Engineer: A phenylalanine sits beside an arginine on one loop of our site, which also takes in a helical stretch and the end of the chain. The target is UPF0102 protein DRR11_12605 from Gammaproteobacteria, possibly just one domain, and the binder is a nanobody.

Target: MAGNATRQLARRRGHKAELEALKYLKANGLTPVARNFRCRFGEVDHIMCDGNCLVFVEVRYRASSRFVSAAASVDRHKQRKLVQTAASFLSQHAEYRNHNVRFDVLAFDKAPDRQCELQWIKDAFRP

Starting nanobody: QVQLVESGGGLVQTGGSLRLSCAASGRTSSLVSMGWFRQAPGKEREFVSSIVLLFDFEFYANSVKGRFTISRDNAKNTVYLQMNSLKAEDTAVYYCAAEDYNSGGDDNDDDYDYWGQGTQVTVSS

Backbone model:
Amino acid sequence: MAGNATRQLARRRGHKAELEALKYLKANGLTPVARNFRCRFGEVDHIMCDGNCLVFVEVRYRASSRFVSAAASVDRHKQRKLVQTAASFLSQHAEYRNHNVRFDVLAFDKAPDRQCELQWIKDAFRP
Amino acid sequence: QVQLVESGGGLVQTGGSLRLSCAASGRTSSLVSMGWFRQAPGKEREFVSSIVLLFDFEFYANSVKGRFTISRDNAKNTVYLQMNSLKAEDTAVYYCAAEDYNSGGDDNDDDYDYWGQGTQVTVSS
């Protein structure tokens, strides 16, 4: 199967990025609420609490030398799905109804060497 | 379970304005979003605008951005589309649509669960 190894490598890189994002967010004082929450509209990688703010985090991994920023890579279709997914989460979890809501992007861009560059874009898209 | 009724369509000259309304009735608490689609003669139905009701988060097609504004009145379960600077290309039947929290198990990007009957918008020169 000629493409299988490439697909598996991409999945492993995405999974690693999600795990690194979680560690980074916890190290920065956020507490986990849920991982990989799914509904009919899509999924969100991490839901975290930052004080009285519920933070919906989209993790992006880019193995690219392009100039495009991580924020520019989250298109309006993906934004709509993430916002609908957050609405679904809150419909099921009344305990967070008094929290402020925020949408963050954590982007991992791989440099030509072995180090990934991390960018945390807080409040990446607002209502 | 949810009915959608559009109003506000009509005939208007290029550069003019119209305001469409969509009143929702029934089990409206089950709705996650409402929006507008349009279909011109001989063309496929296309997305115009939507709003995620919990957050009032607005989305627009590129062809209408800056000219159309979606809004809502939560007390009346009504969504509006303010259409300014109208062009001949905006001539179409406009449909209100809504998405339910509880339908489907899979992501279905363009499927809305409820549809109105449509209201005609005609822009003449």
């Amino acid at each position: 199967m000629a493409g299988n190894a490439t697909r598996q490598l991409a999945r492993r890189r995405g999974h690693k990025a999600e795990l690194e994002a979680l560690k980074y967010l916890k190290a920065n004082g956020l507490t986990p609420v849920a991982r990989n929450f799914r509904c009919r509209f899509g999924e969100v990688d991490h839901i975290m609490c930052d004080g009285n703010c519920l933070v919906f985090v989209e993790v992006r991994y880019r193995a690219s030398s392009r100039f495009v920023s991580a924020a520019a890579s989250v298109d309006r279709h993906k934004q709509r799905k993430l916002v609908q997914t957050a609405a679904s989460f809150l419909s099921q979890h009344a305990e967070y109804r008094n929290h402020n809501v925020r949408f963050d992007v954590l982007a991992f861009d791989k440099a030509p060497d072995r180090q990934c560059e991390l960018q945390w874009i807080k409040d990446a898209f607002r209502p | 379970q949810v009915q959608l009724v559009e109003s506000g369509g009509g005939l208007v000259q290029t550069g003019g304005s119209l305001r469409l309304s969509c009143a929702a009735s029934g089990r409206t608490s089950s709705l996650v979003s409402m929006g507008w689609f349009r279909q011109a003669p001989g063309k496929e139905r296309e997305f115009v605008s939507s709003i995620v009701l919990l957050f009032d988060f607005e989305f627009y097609a590129n062809s209408v951005k800056g000219r159309f504004t979606i809004s809502r009145d939560n007390a009346k379960n009504t969504v509006y589309l303010q259409m300014n600077s109208l062009k001949a290309e905006d001539t179409a039947v406009y449909y209100c649509a809504a998405e339910d929290y509880n339908s489907g198990g899979d992501d279905n990007d363009d499927d809305y669960d409820y549809w109105g009957q449509g209201t005609q918008v005609t822009v003449s020169s």

Analyst: Every structure and outcome here is computed, not measured. Numbering runs sequentially along each chain, with no antibody scheme. Edited residues belong to the binder, and the residues they touch belong to the target.

Engineer: The first design has Val32 to Phe, Val52 to Leu, Tyr101 to His and Gly105 to Leu. Val32 rests on the target's loop phenylalanine, Phe41, Val52 on Val83, and Tyr101 on Ala87, Ser88 and Ser91. Gly105 grazes Arg40. How does it fare?

Analyst: Predicted affinity decreases sharply from the start, and no reliable pose emerges. Three side chains grow, so crowding is plausible, but no single edit can be blamed.

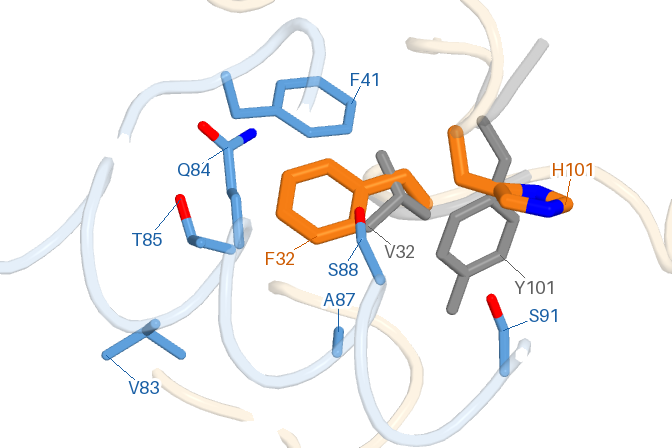
Val32 to Phe and Tyr101 to His near Phe41, Gln84 and Ser88, with old side chains gray, new ones orange and target residues blue. These views use one predicted model apiece and draw its polar contacts as dashes; the discussion ignores those that don't recur across predictions.

Engineer: What about Phe55 to Leu with Tyr101 to Asn? Phe55, in CDR2, lies against Val83, Ala86, Ala87, Leu90 and Val101 of the target.

Analyst: Predicted affinity increases, making this the running best. Leu55 keeps all five partners, while Asn101 hydrogen-bonds to Ser88 and Ser91. Leucine seems sufficient for that greasy patch and an amide suits the serines, though either edit could explain the gain.

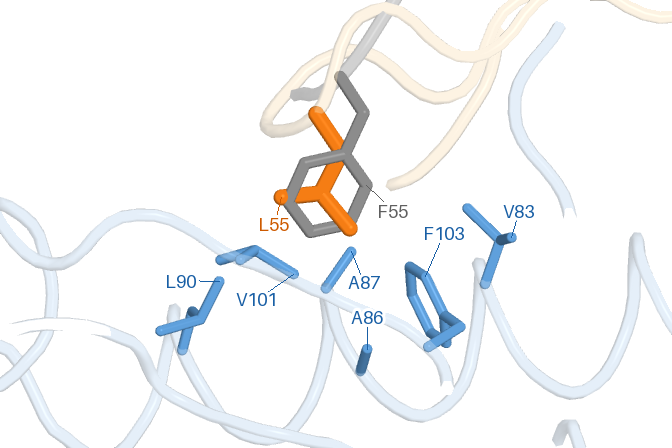
Phe55 to Leu among the target's Val83, Ala87, Leu90 and Val101.

Engineer: From there, take Leu55 to Asn and Asp109 to Asn. Leu55 covers that patch, and Asp109 now hydrogen-bonds to His77.

Analyst: There is a large decrease in predicted affinity. The nanobody docks differently, with Asn55 bonding to Ser91 and Asn109 just brushing Arg76. A polar amide is probably a poor match for the nonpolar patch.

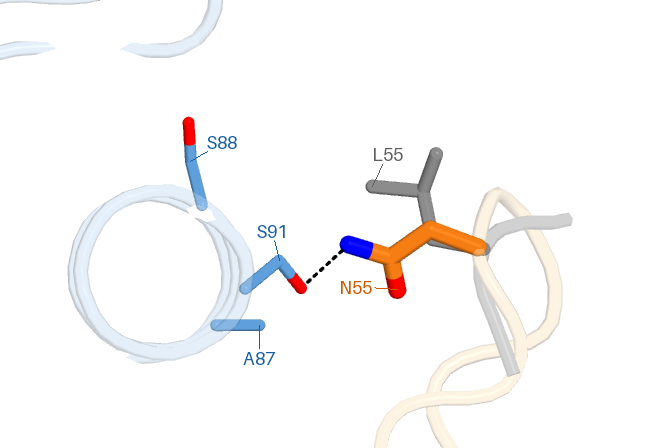
Leu55 to Asn beside the target's Ala87, Ser88 and Ser91.

Engineer: And Leu55 to Tyr with Phe59 to Asp? Besides Leu55 on its patch, we have Phe59 lying across Gln79, Arg80 and Val83.

Analyst: Predicted affinity decreases. Tyr55 hydrogen-bonds to the backbone of the target's Val101 and touches Pro127, but leaves most of the patch. Asp59 scarcely reaches Arg76 and Arg80. Lost packing likely outweighs the new contacts.

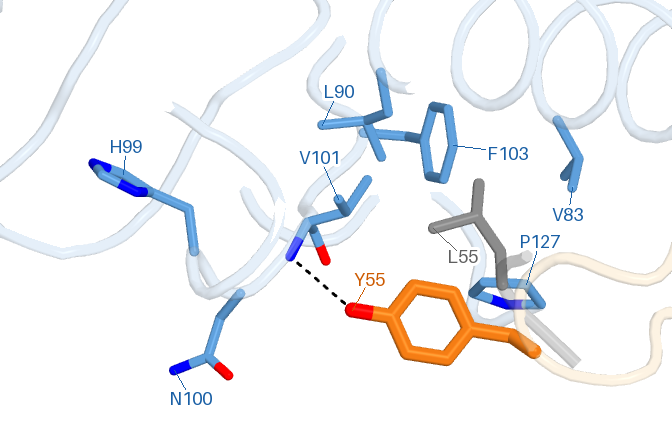
Leu55 to Tyr near the target's Leu90, Val101 and Pro127.

Engineer: Consider Phe57 to Tyr and Asp110 to Pro. Phe57 meets the target's Val83, Phe103, Arg126 and Pro127, while Asp110 has no stable partner.

Analyst: Predicted affinity is about unchanged, so the running best stands. Tyr57 keeps only Val83 and Phe103, and Pro110 skims Arg40 and Lys81. The contacts with the target's tail may matter little.

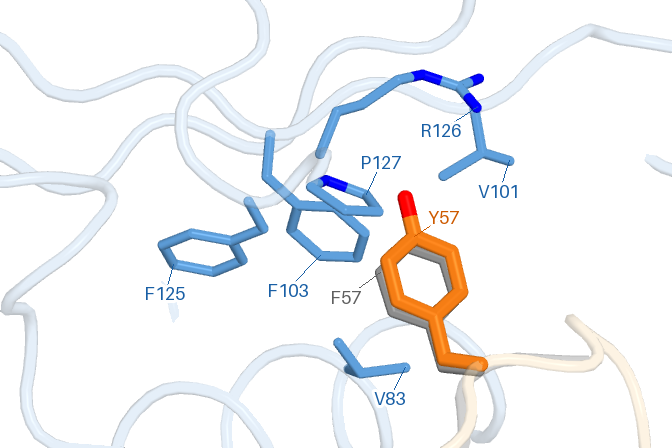
Phe57 to Tyr with the target's Val83, Phe103, Arg126 and Pro127.

Engineer: Suppose Phe57 to Trp comes with Asp100 to Ala, Asn101 to Phe and Asn102 to Glu. Phe57 sits as before, Asp100 bonds to Arg40 through its backbone, Asn101 holds the two serines, and Asn102 has no lasting contact.

Analyst: This design increases predicted affinity, and all four edits carry forward. Trp57 adds Phe125 to its partners, Ala100 keeps the backbone bond, Phe101 lies on Ser88 and Ser91, and Glu102 grazes Arg40. Broader aromatic packing may help, but the credit cannot be divided. The serines apparently do not require hydrogen bonds.

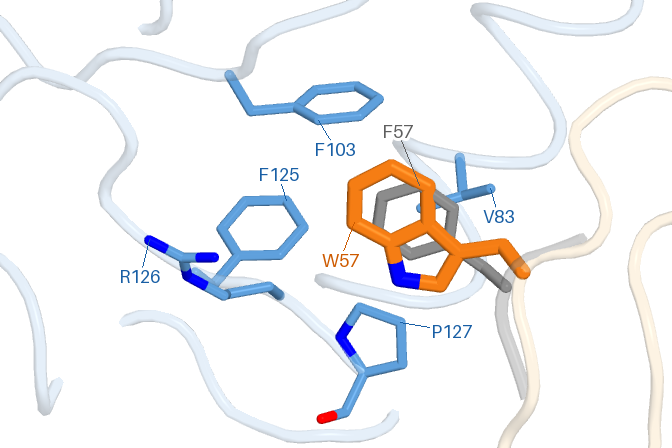
Phe57 to Trp beside the target's Val83, Phe103, Phe125 and Pro127.

Engineer: What follows from Trp57 to Asn and Asp111 to Glu? Trp57 spans Val83, Phe103 and the target's tail, and Asp111 hardly touches Arg40.

Analyst: Predicted affinity holds about level, and neither edit is kept. Asn57 retains only Val83, and Glu111 stays marginal. The contacts do not explain this tolerance, which argues against crediting tryptophan for the earlier gain.

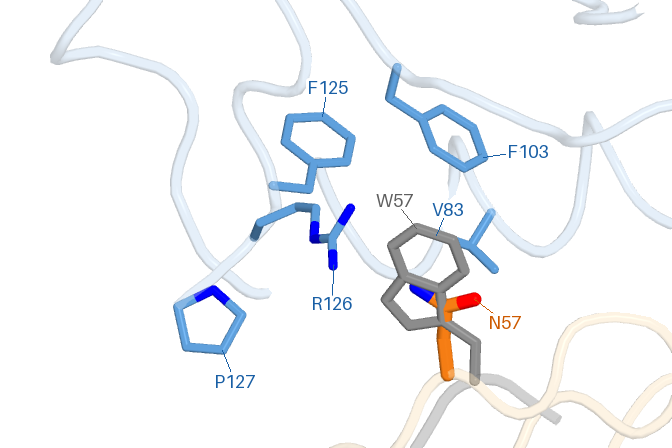
Trp57 to Asn facing the target's Val83, Phe103 and Phe125.

Engineer: How about Phe59 to Tyr and Ser103 to Trp? Phe59 still covers Gln79, Arg80 and Val83, and Ser103 leans on Arg40.

Analyst: Predicted affinity decreases steeply, with no dependable pose. Either the added hydroxyl or the bulky indole could be hard to accommodate.

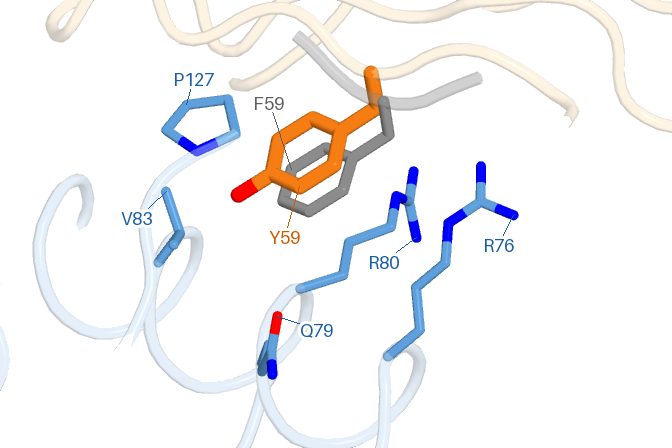
Phe59 to Tyr near the target's Gln79, Arg80 and Val83.

Engineer: Now take Phe59 to Gln, Ala100 to Gly, Asp109 to Glu and Asp110 to Gly. Phe59 lies on the helix, Ala100's backbone bonds to Arg40, and the aspartates brush Lys81 and His77 respectively.

Analyst: The decrease in predicted affinity is large. Gln59 trades the ring's packing for a hydrogen bond to Arg80. Gly100 keeps its backbone bond, while Glu109 and Gly110 find no steady partners. Losing the ring may be costly, and two glycines may also loosen CDR3.

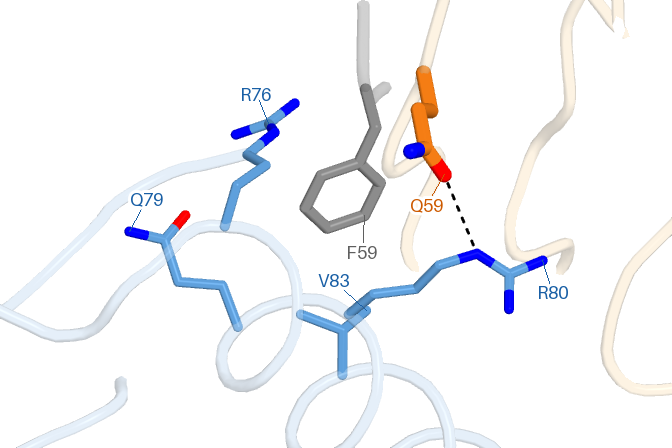
Phe59 to Gln beside the target's Gln79, Arg80 and Val83.

Engineer: Another design has Leu54 to Lys, Leu55 to Ile, Glu99 to Leu and Ser103 to Arg. Leu54 touches Ala87, Leu90, Ser91 and Arg97, Leu55 fills its patch, and Ser103 meets Arg40. Glu99 rests on Phe41, forms a salt bridge with Arg80 and hydrogen-bonds to Gln84. What happens?

Analyst: Predicted affinity decreases greatly. Lys54 keeps only Ala87 and Ser91, Ile55 only Val83, and Leu99 only Phe41. Arg103 bonds to Arg40's backbone but brings like charges together. Thinner packing, the lost salt bridge and repulsion could all contribute.

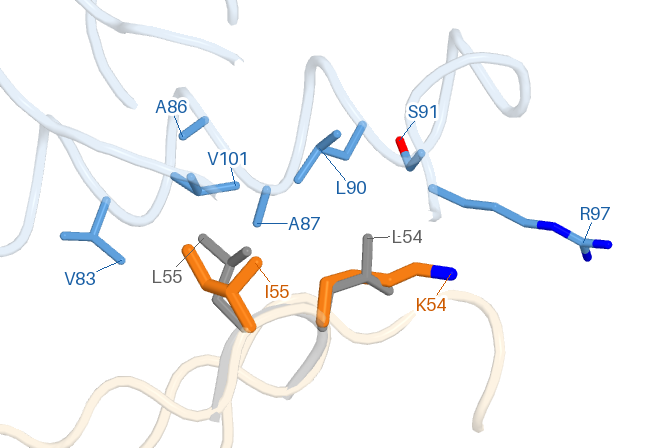
Leu55 to Ile and Leu54 to Lys near the target's Val83, Ala87, Leu90 and Ser91.

Engineer: And Ser103 to Gly with Asn108 to Asp? Ser103 contacts Arg40, and Asn108 holds nothing consistently.

Analyst: No real change appears in predicted affinity, so the running best stays. Gly103 only grazes Arg40 and Asp108 remains free, suggesting that neither original side chain contributes much.

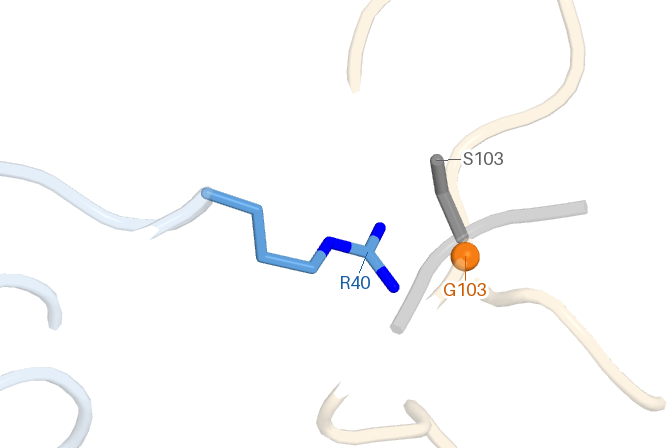
Ser103 to Gly next to the target's Arg40.

Engineer: Then what of Val52 to Leu with Ser103 to Ala? Val52 sits against Val83, and Ser103 against Arg40.

Analyst: Predicted affinity decreases drastically, and the pose becomes uncertain. Since position 103 tolerates glycine, suspicion falls on Leu52, which may be too long for the space against the helix. Both designs containing it lack a reliable pose.

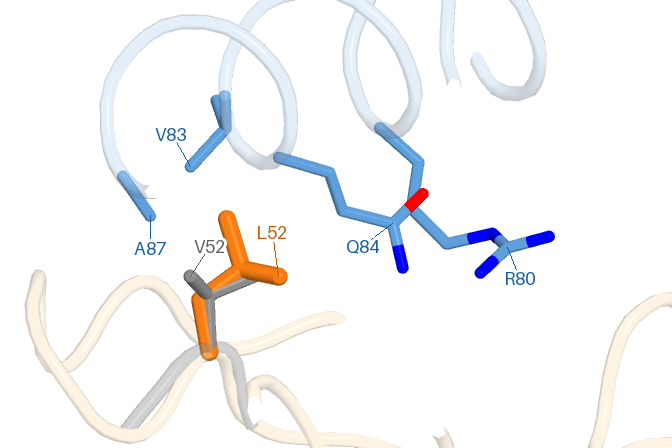
Val52 to Leu near the target's Arg80, Val83, Gln84 and Ala87.

Engineer: Try Leu55 to Tyr with Phe59 to Trp. These two currently flank Val83, with Leu55 extending to Leu90 and Phe59 to Arg80.

Analyst: Predicted affinity shows a large decrease, without a trustworthy pose. Enlarging both may overfill the interface.

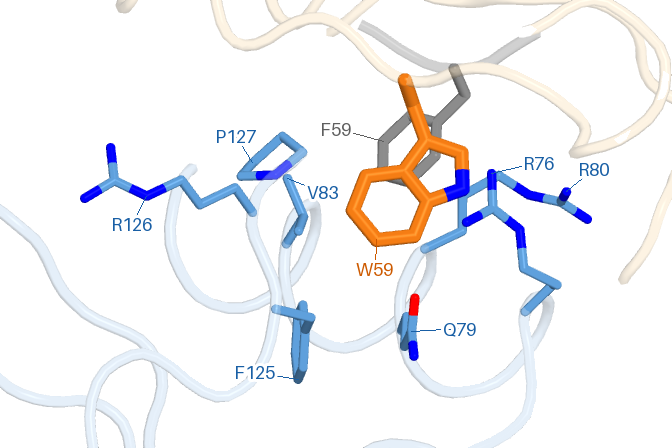
Phe59 to Trp beside the target's Gln79, Arg80 and Val83.

Engineer: What about Leu54 to Lys, Trp57 to Phe, Ala100 to Asp and Asn108 to Gly? Leu54 reaches from Ala87 to Arg97, Trp57 from Val83 to the tail, Ala100 bonds to Arg40, and Asn108 is free.

Analyst: Predicted affinity decreases. Phe57 and Asp100 preserve the contacts at their positions and Gly108 brushes Lys81, but Lys54 keeps only Ser91. Losing leucine's nonpolar packing is a likely cause, although reverting 57 and 100 may also undo some earlier gain.

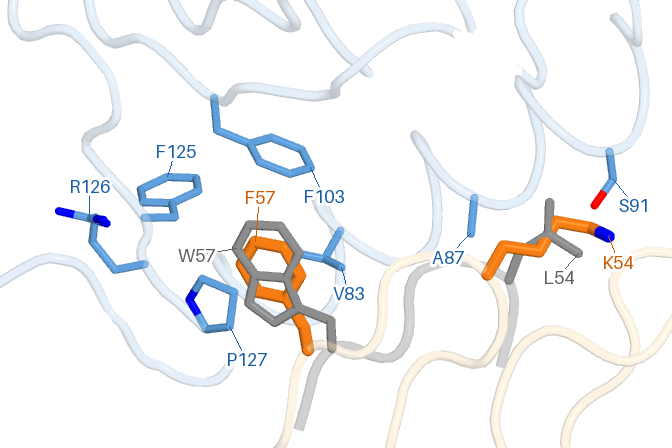
Trp57 to Phe and Leu54 to Lys with the target's Val83, Ala87, Ser91 and Phe125.

Engineer: How do Ser33 to Ile and Asp110 to Asn fare? Ser33, in CDR1, hydrogen-bonds to Gln84, and Asp110 skims His77.

Analyst: They decrease predicted affinity sharply and leave no convincing pose. Position 110 tolerates proline in an earlier design, so Ile33 is the likelier cause. It puts a branched hydrocarbon where a small hydroxyl meets Gln84.

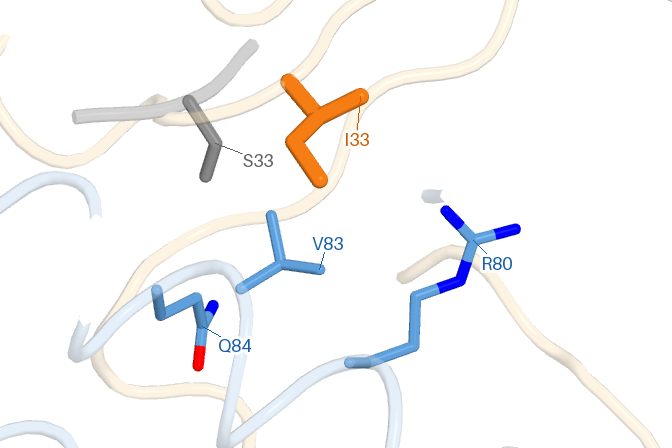
Ser33 to Ile near the target's Arg80, Val83 and Gln84.

Engineer: And Val32 to Asn with Glu58 to Pro? Val32 presses on Phe41 and Gln84, while Glu58 only just reaches Pro127.

Analyst: Predicted affinity increases, and both edits join the running best. Asn32 keeps the packing and adds hydrogen bonds to Gln84's side chain and backbone. Pro58 settles against Pro127 and may stiffen CDR2. Either or both could be responsible.

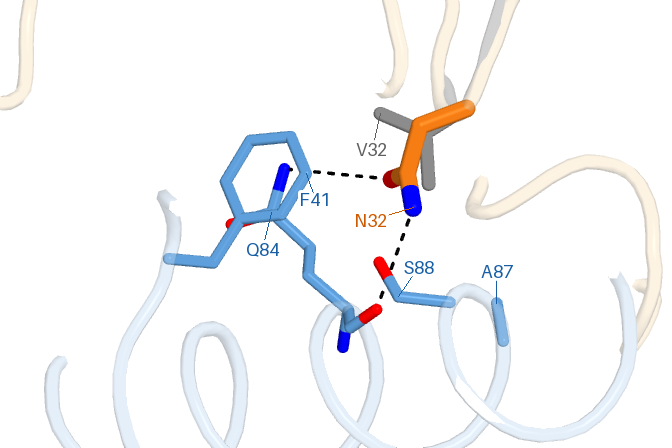
Val32 to Asn beside the target's Phe41 and Gln84.

Engineer: Which design is best overall?

Analyst: That one, with a confidently modelled interface and predicted affinity far above the start. It carries Asn32, Leu55, Trp57, Pro58, Ala100, Phe101 and Glu102.

Final nanobody: QVQLVESGGGLVQTGGSLRLSCAASGRTSSLNSMGWFRQAPGKEREFVSSIVLLLDWPFYANSVKGRFTISRDNAKNTVYLQMNSLKAEDTAVYYCAAEAFESGGDDNDDDYDYWGQGTQVTVSS

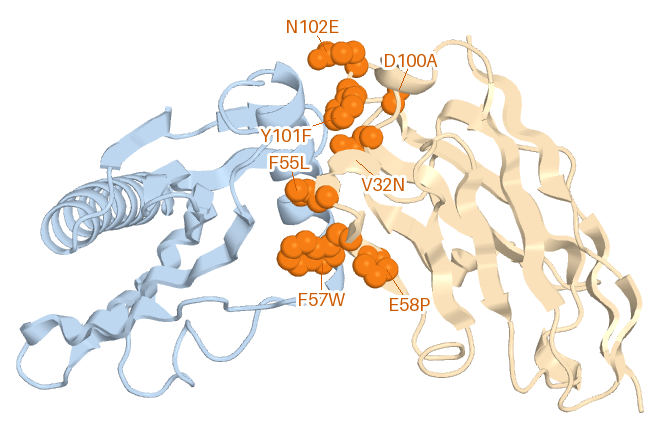
The final complex, with the target pale blue, the binder pale orange and side chains that differ from the start as orange spheres.

Engineer: So what does this target want from a binder?

Analyst: The predictions favor fitted nonpolar side chains along the helix from Gln79 to Ser91: the binder's Val52, Leu54, Leu55 and Phe59. They favor small polar partners for Gln84, namely Asn32 and Ser33, and acids facing the basic residues: Glu99 with Arg80, Asp109 with Lys81 and Asp113 with Arg40. The binder's positions 57 and 101 accept both aromatics and asparagine.

They disfavor extra bulk at 33 and 52, lysine at 54, polar groups at 55 and replacing Phe59. Since every edit comes with others, these preferences remain inferences.